# Reshaping a minibinder against a carboxypeptidase regulatory-like domain

Let's begin with a tyrosine, the very last residue of the target chain. It offered a binder both a broad aromatic ring and a backbone available for hydrogen bonding. It belonged to a carboxypeptidase regulatory-like domain-containing protein, and facing it was a 68-residue minibinder.

The target: MSKKRVIISTAILTLITASSFKAVDFCKRQGIKGKVYFVSGNQMPSPDIPTPEPKPIKTSLYIFELTNISQVTGKKGSPFYTSINTRLVKEVRSNSEGRFKVRLDAGEYSVFTKKGDLFYANTFDQFNNIASVKVVPGSFAELNVRIDYDAAY

The starting binder: GKELDFKLSLIYENDKKGNKVPSYFKIYYYDPKKKKFEKTLFPINAKLYKSEKDLKIYLKKFARRYLQ

Predicted starting complex, target first:
């Protein structure tokens, strides 16, 4: 009766499961991806003049923990913020085609851009969380970011 | 949908003379694809409009196109 085959098999299984768990944490395929557009000029339609097209832009995106309007500093009613009072999780740059992709833990985030020293985001959910996006396990959330503070409406 | 439900509101700031002028407008709407409500804030250049009545007319047209 060979007992050593059983013992060896049990030990190998234990080591494999521990190593696989750590490797899965480093290789998670989840986060945020999308495109960044810059919108400028007169956005009101005219019979004689077409509305300027949004342009993809290479810029930095600042991904914070989910941020409510009560957690920022800035002028009331303005989409510009002097400080964001939650944790910065990651900074990512879009490419020349405006595309970006970032790996994140599952959870909820707020995504900002900058103009000079001011953070910018102009979308809100019904609870006044700013530019929120949810990352579910195992997938990339699609987010298109529209930077339109130089547009004329 | 056939008619998109949205709410349009203006945000005012004081100019240098103390007069209230529209500076931003907000569109509040339900996105049926995302199954959530969103608010989006847009800057206004009030100098492009002859009156606040004209401004509101143009902003309603813009909101309908933006939400399509």
């Amino acid at each position: 009766m060979s007992k050593k085959r059983v013992i060896i098999s049990t030990a190998i299984l234990t080591l494999i499961t521990a190593s696989s768990f750590k490797a899965v944490d480093f290789c998670k395929r989840q986060g945020i991806k999308g495109k960044v557009y810059f919108v400028s000029g007169n956005q009101m339609p005219s019979p004689d003049i077409p509305t300027p097209e949004p342009k993809p832009i290479k810029t930095s995106l600042y991904i914070f923990e989910l941020t409510n309007i009560s957690q920022v500093t800035g002028k009331k009613g303005s989409p510009f913020y002097t400080s964001i009072n939650t944790r910065l999780v990651k900074e990512v740059r879009s490419n020349s085609e405006g595309r970006f992709k970032v790996r994140l833990d599952a959870g909820e985030y707020s995504v900002f851009t900058k103009k000079g020293d001011l953070f910018y985001a102009n979308t809100f959910d019904q609870f006044n969380n700013i530019a929120s996006v949810k990352v579910v396990p195992g997938s990339f959330a699609e987010l298109n970011v529209r930077i339109d503070y130089d547009a004329a409406y | 949908g056939k008619e998109l439900d949205f709410k349009l509101s203006l945000i005012y700031e004081n100019d240098k003379k103390g007069n209230k002028v529209p500076s931003y407008f907000k569109i509040y709407y339900y996105d049926p694809k995302k199954k959530k409500f969103e608010k989006t804030l847009f800057p206004i250049n009030a100098k492009l409009y002859k009156s606040e009545k004209d401004l509101k007319i143009y902003l309603k047209k813009f909101a309908r196109r933006y939400l399509q």

Every structure and binding outcome here was predicted by computer, and none was measured.

That tyrosine, target Y153, was surrounded by the binder's F25, F42, P43, Y49 and F62. The binder's third strand paired with the backbone of target N122 and F124, while its helix lay against target M44, P45 and R146. Each variant was built from, and compared with, the best design so far, which we'll call the template.

## F42->Y

Adding a hydroxyl to this third-strand residue was predicted to impair binding severely. F42 had rested against target Y153, and with tyrosine the binder could not be placed reliably. Perhaps the site had no room or hydrogen-bonding partner for the extra oxygen.

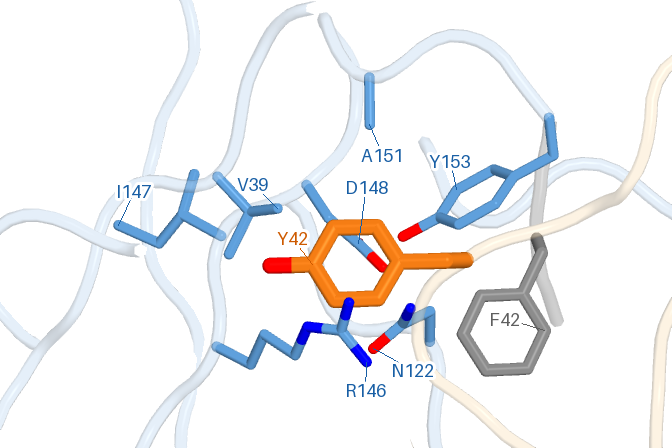
F42->Y overlaid on the template's pose, with the old side chain gray, the new one orange, and target residues including R146, D148 and Y153 blue. Only one of the repeated predictions is pictured each time, with dashes for its possible hydrogen bonds; only those that persist from model to model count as bonds in the text.

## N45->T

This loop mutation was also predicted to impair binding greatly. N45 had made a backbone hydrogen bond to target Y153, and the variant gave no dependable complex. Threonine branches close to the main chain and may have disfavored the loop shape that asparagine allowed.

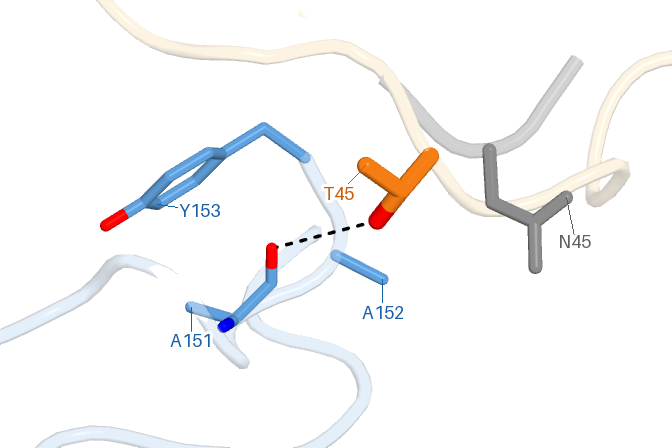
N45->T beside target A151, A152 and Y153.

## F37->W/F42->L/F62->T

Replacing these phenylalanines was predicted to impair binding sharply. F37 had only grazed target F124 through Q126, but F42 and the helix's F62 had both met target Y153, with F62 also reaching target M44. No trustworthy arrangement emerged. Losing rings around the tyrosine was a plausible cause, though no mutation was isolated.

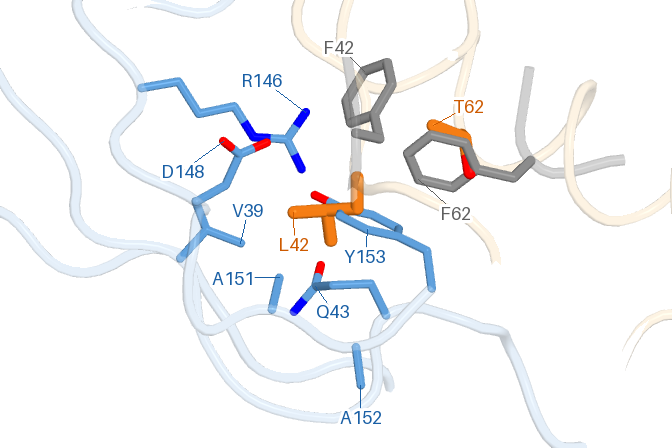
F42->L/F62->T overlaid on the template's pose near target Q43, R146 and Y153.

## F42->E

Glutamate was predicted to impair binding heavily. It put a charge where a nonpolar ring had met target Y153, and the binder's position became uncertain. Burying a carboxylate is costly, and nearby target D148 may have added repulsion.

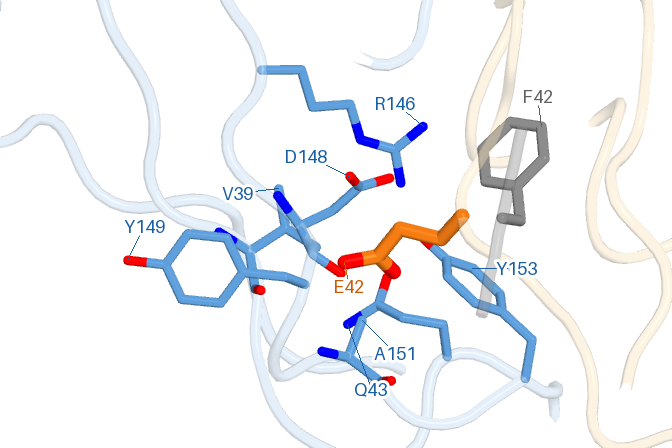
F42->E overlaid on the template's pose near target R146, D148 and Y153.

## L48->M/R65->M

Together, these methionines were predicted to impair binding severely. The loop's L48 had brushed target A152 and Y153, and the helix's R65 had leaned on target P45. Without a reliable structure, neither mutation could be singled out.

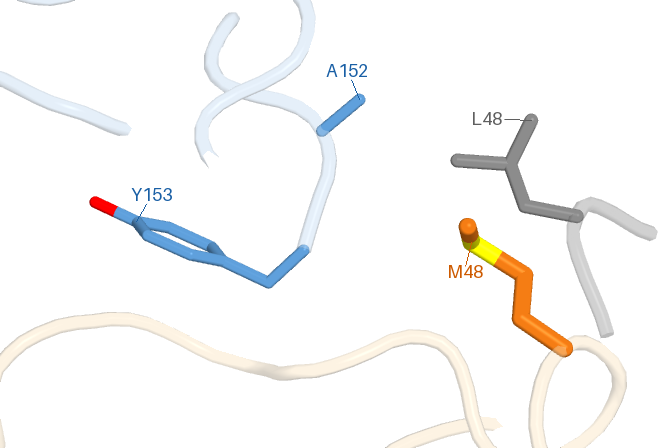
L48->M overlaid on the template's pose beside target A152 and Y153.

## I11->V/P32->E/K39->R

This combination was predicted to impair binding. I11, on the first strand, had skimmed target G77, and the loop's P32 had no regular partner. K39 had been more involved, pairing with the backbone of target F124, lying against that residue and hydrogen bonding to target N128. The variant's placement was too uncertain to reveal a cause.

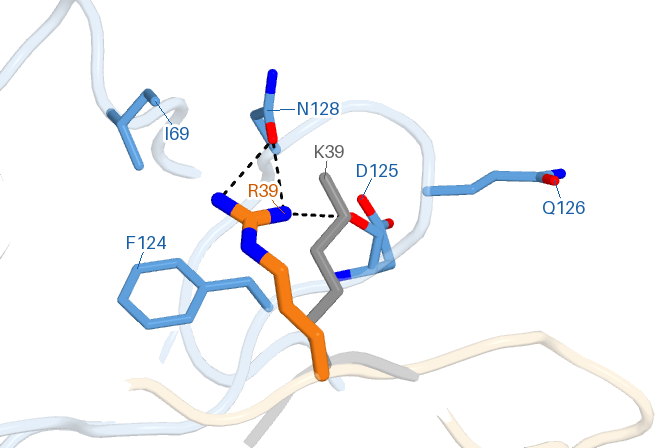
K39->R near target F124, D125 and N128.

## E13->H/E38->M/K39->R

This trio was predicted to improve binding greatly, and it became the template. On the first strand, H13 gave up glutamate's salt bridge to target K75 but stayed against it and hydrogen bonded to the backbone of target K76. M38 settled onto target F124 and D125, where glutamate had made little contact. R39 kept lysine's interactions and added a backbone hydrogen bond to target T123.

Elsewhere, binder I11 closed on target G77, binder K36 formed a salt bridge with target D125, and binder F37 gained a backbone hydrogen bond to target Q126. Methionine probably suited an aromatic, acidic patch better than glutamate had, though the credit belonged to the set. Notice that K39->R had now appeared in both a losing and a winning variant.

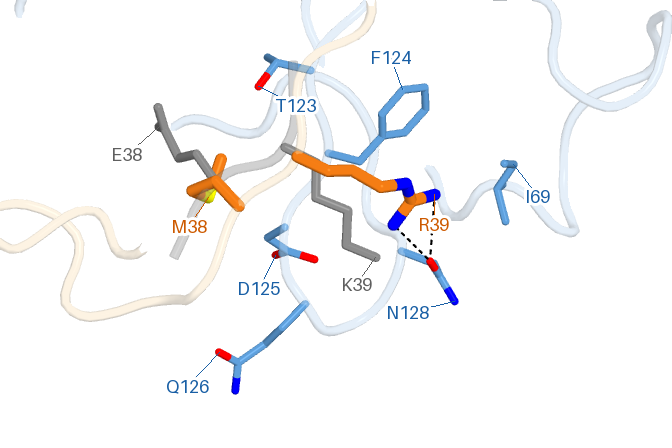
E38->M/K39->R with target T123, F124, D125 and N128.

## K36->E/F37->V/I44->N

These mutations were predicted to impair binding sharply. E36 hydrogen bonded to target Q126, but it replaced the salt bridge to target D125 with neighboring negative charges. V37 kept its backbone pairing with target Q126 yet lost the packing there, and loop residue 44 lost its faint contact with target Y153. Repulsion and poorer packing may both have contributed.

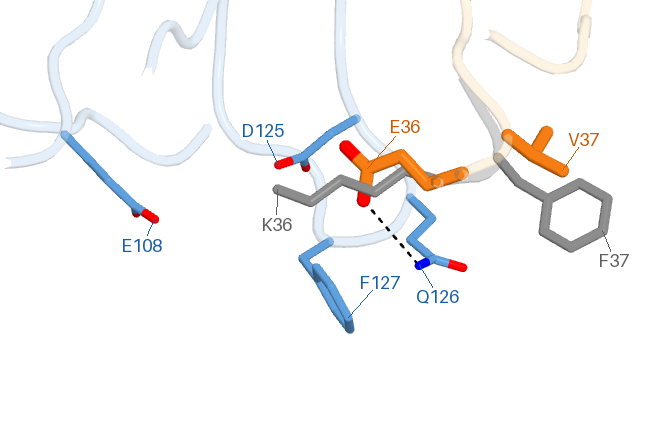
K36->E/F37->V beside target D125, Q126 and F127.

## R39->L/I44->M

This more hydrophobic pair was predicted to impair binding greatly, and no convincing complex emerged. I44 had been marginal beside target Y153, whereas R39 had engaged target T123, F124 and N128. Leucine cannot make a side-chain hydrogen bond, which made it the likelier culprit.

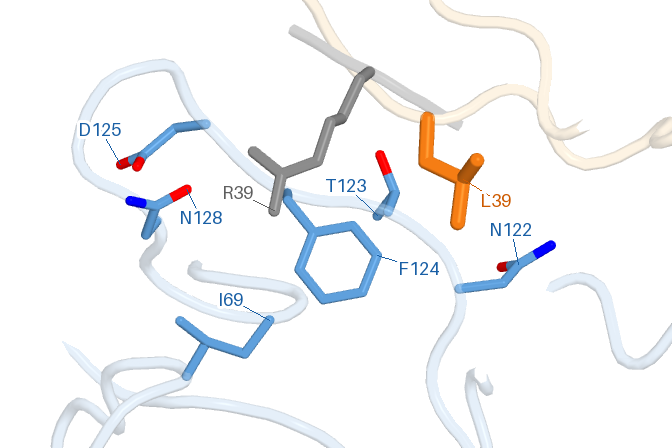
R39->L overlaid on the template's pose near target T123, F124 and N128.

## I11->L/F37->M

Predicted binding was essentially unchanged, so the template stayed. M37 preserved phenylalanine's hydrogen bonds and packing with target Q126, suggesting that a ring was unnecessary. L11 loosened from target G77, and binder L41 slipped off target P79, at no evident net cost.

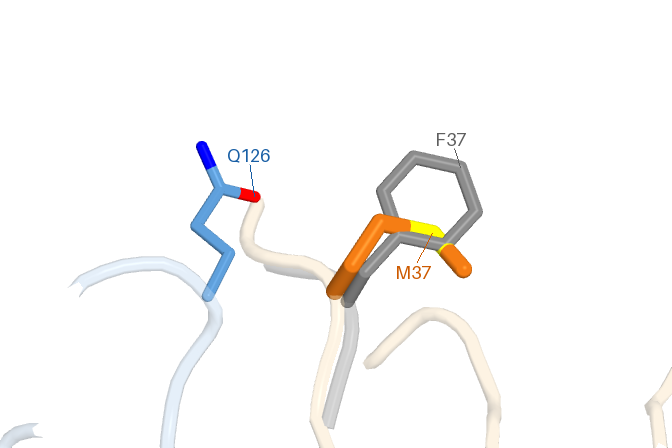
F37->M beside target Q126.

## F37->Y

Tyrosine here was predicted to leave binding about the same and was not kept. The interactions with target Q126 survived, although binder I11 eased away from target G77. The hydroxyl that had been so costly at position 42 was tolerated here, perhaps because it could face water.

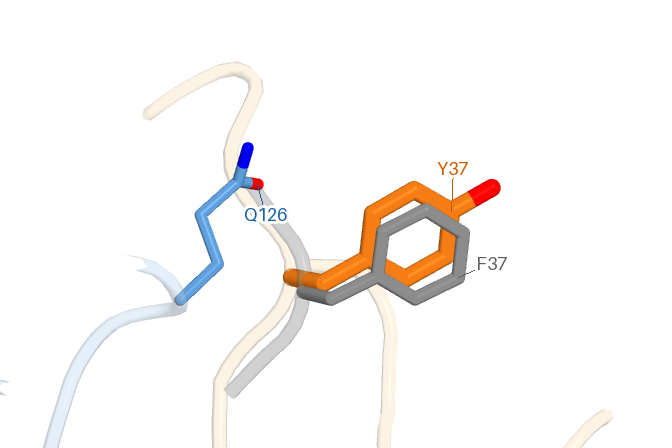
F37->Y beside target Q126.

## F37->N/T40->D

This polar pair on the third strand was predicted to impair binding severely. F37 had held target Q126, while T40 had touched target N122 and hydrogen bonded to target T123. The binder shifted to a different pose, in which neither new residue had a lasting partner. This variant alone could not apportion the blame.

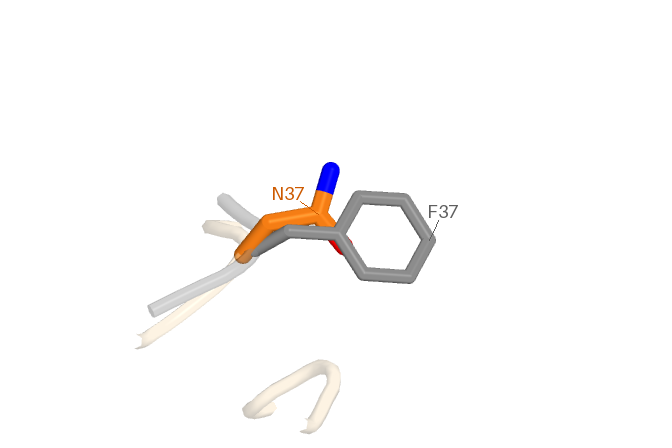
F37->N with the old binder overlaid on the new pose and no target residue close enough to draw.

## R39->Y/L41->Q

Changing these strand residues was predicted to impair binding heavily. Both had lain against target F124 and paired with the target's backbone, and L41 had also reached target P79. The variant found no reliable placement, possibly because a rigid ring and a polar amide were poor substitutes for arginine's reach and leucine's greasy surface.

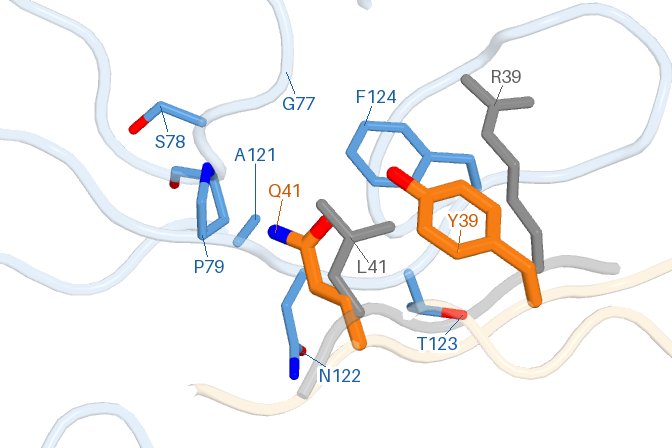
R39->Y/L41->Q overlaid on the template's pose near target P79, N122 and F124.

## L48->F

A larger side chain in this loop was predicted to impair binding greatly. Leucine had only grazed target N42 and A152, and phenylalanine sat more firmly on the latter. However, binder I11 lost its packing with target G77, as did binder M38 with target F124. The local gain may have disturbed the wider fit.

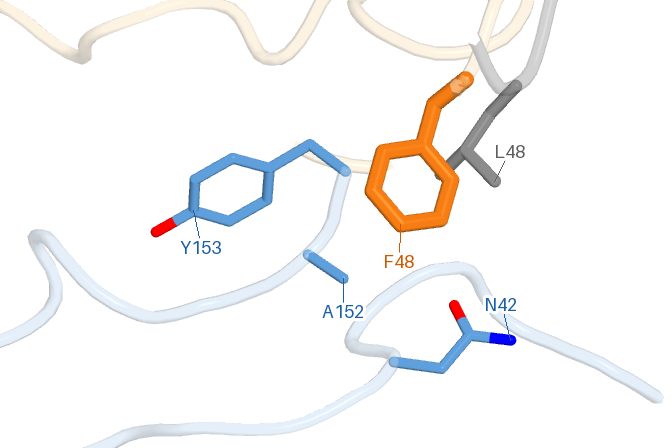
L48->F near target N42, A152 and Y153.

## K36->L/I57->E

This pair was predicted to improve binding and was carried forward as the template. L36 traded the salt bridge with target D125 for packing against target Q126 and F127. Position 57, on the helix, had no persistent target contact before or after. Leucine's nonpolar contact was the more visible explanation, but an indirect effect of E57 remained possible.

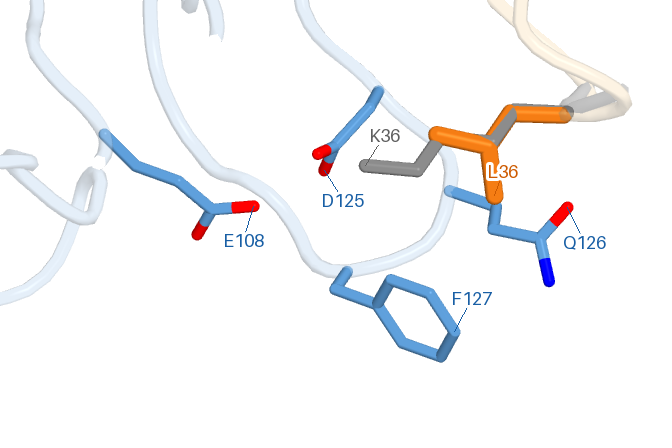
K36->L beside target D125, Q126 and F127.

## L36->Y/F42->A

These mutations were predicted to impair binding sharply. Y36 lay against target D125 and Q126, leaving target F127, and binder F37 lost part of its hold on target Q126. A42 still touched target Y153, but with far less surface to offer. Either change could have mattered.

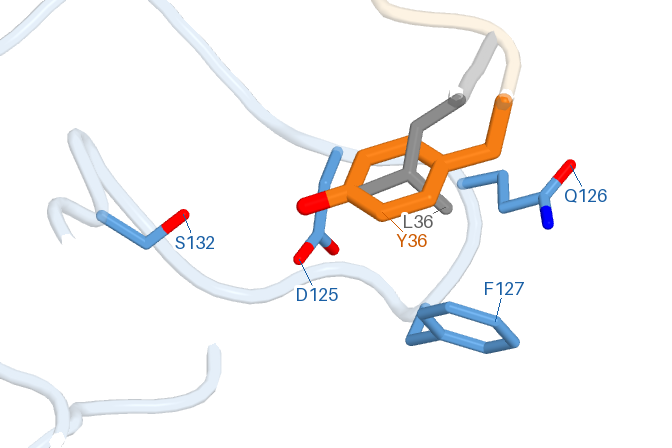
L36->Y among target D125, Q126, F127 and S132.

## F42->V/L48->S/Y58->V

Shrinking these side chains was predicted to impair binding. V42 scarcely reached target Y153, and S48 lost leucine's contacts with target N42 and A152. On the helix, V58 still met target M44 and P45 but lacked tyrosine's hydrogen bonds to the backbone of target Q43 and M44. Binder positions 49 and 58 also let go of target Y153. New hydrogen bonds to target A151 and D148 apparently did not compensate.

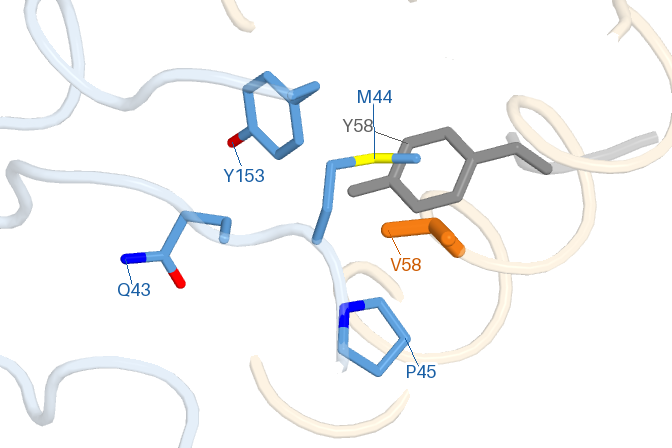
Y58->V near target Q43, M44, P45 and Y153.

## T40->D

On its own, aspartate was predicted to improve binding, and it was kept. T40 had rested on target N122 in this template, whereas D40 lay against target T123 and hydrogen bonded to it. Binder F42 and Y66 gained interactions with target R146, and binder P43 moved from target Y149 to D148. Meanwhile, binder N45 lost its backbone bond to target Y153, and binder L48 left target A152.

The binder seemed to have reseated itself. In hindsight, this pointed to F37->N as the trouble in the earlier pair, although the templates differed.

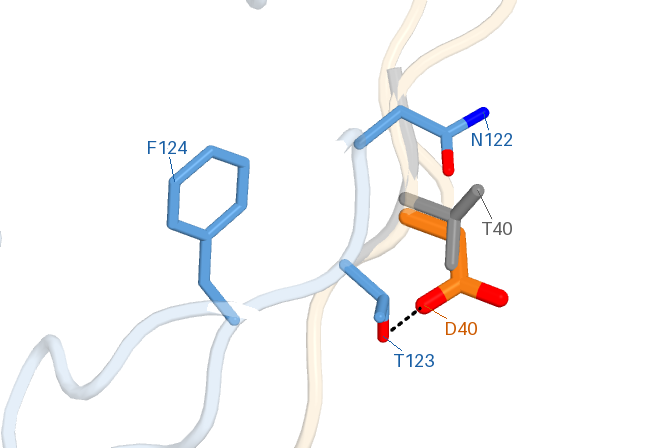
T40->D beside target N122, T123 and F124.

## E13->H/K36->L/E38->M/K39->R/T40->D/I57->E

That last variant was the best overall, and its accumulated mutations were predicted to improve binding greatly over the start.

The final binder: GKELDFKLSLIYHNDKKGNKVPSYFKIYYYDPKKKLFMRDLFPINAKLYKSEKDLKEYLKKFARRYLQ

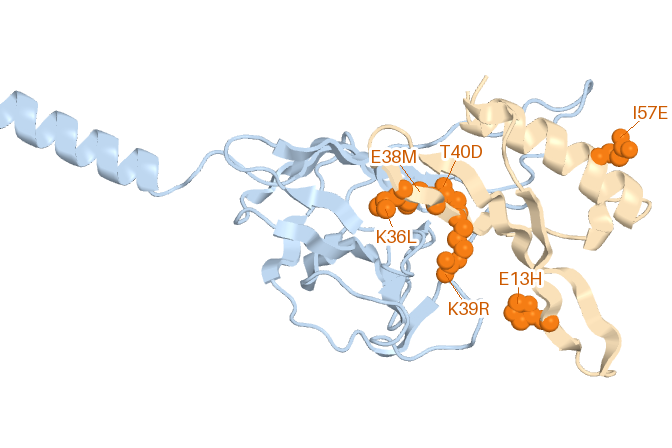
The final complex, with the target pale blue, the binder pale orange and the side chains that differ from the start as orange spheres.

So what did this target want? The predictions favored a binder strand paired with the backbone of target N122, F124 and Q126. Along it, they favored nonpolar L36, M38 and L41, a long hydrogen-bond donor at 39, and aspartate at 40 facing target T123, though of these only D40 was tested alone. Binder position 37 accepted phenylalanine, tyrosine or methionine, each able to lie against target Q126.

They also favored an aromatic enclosure for target Y153, built from binder F25, F42 and F62, with binder Y49 bonding to its backbone. On the flanks, binder Y58 engaged target Q43 through P45, and binder Y66 engaged target R146.

They disfavored threonine at binder position 45 and phenylalanine at 48. Less certainly, since other mutations came along, they disfavored an acid at 36 beside target D125, short side chains at 37, leucine or tyrosine at 39, and glutamine at 41. Most consistently, they favored keeping F42 against the target's terminal tyrosine: every variant that replaced it was predicted to impair binding.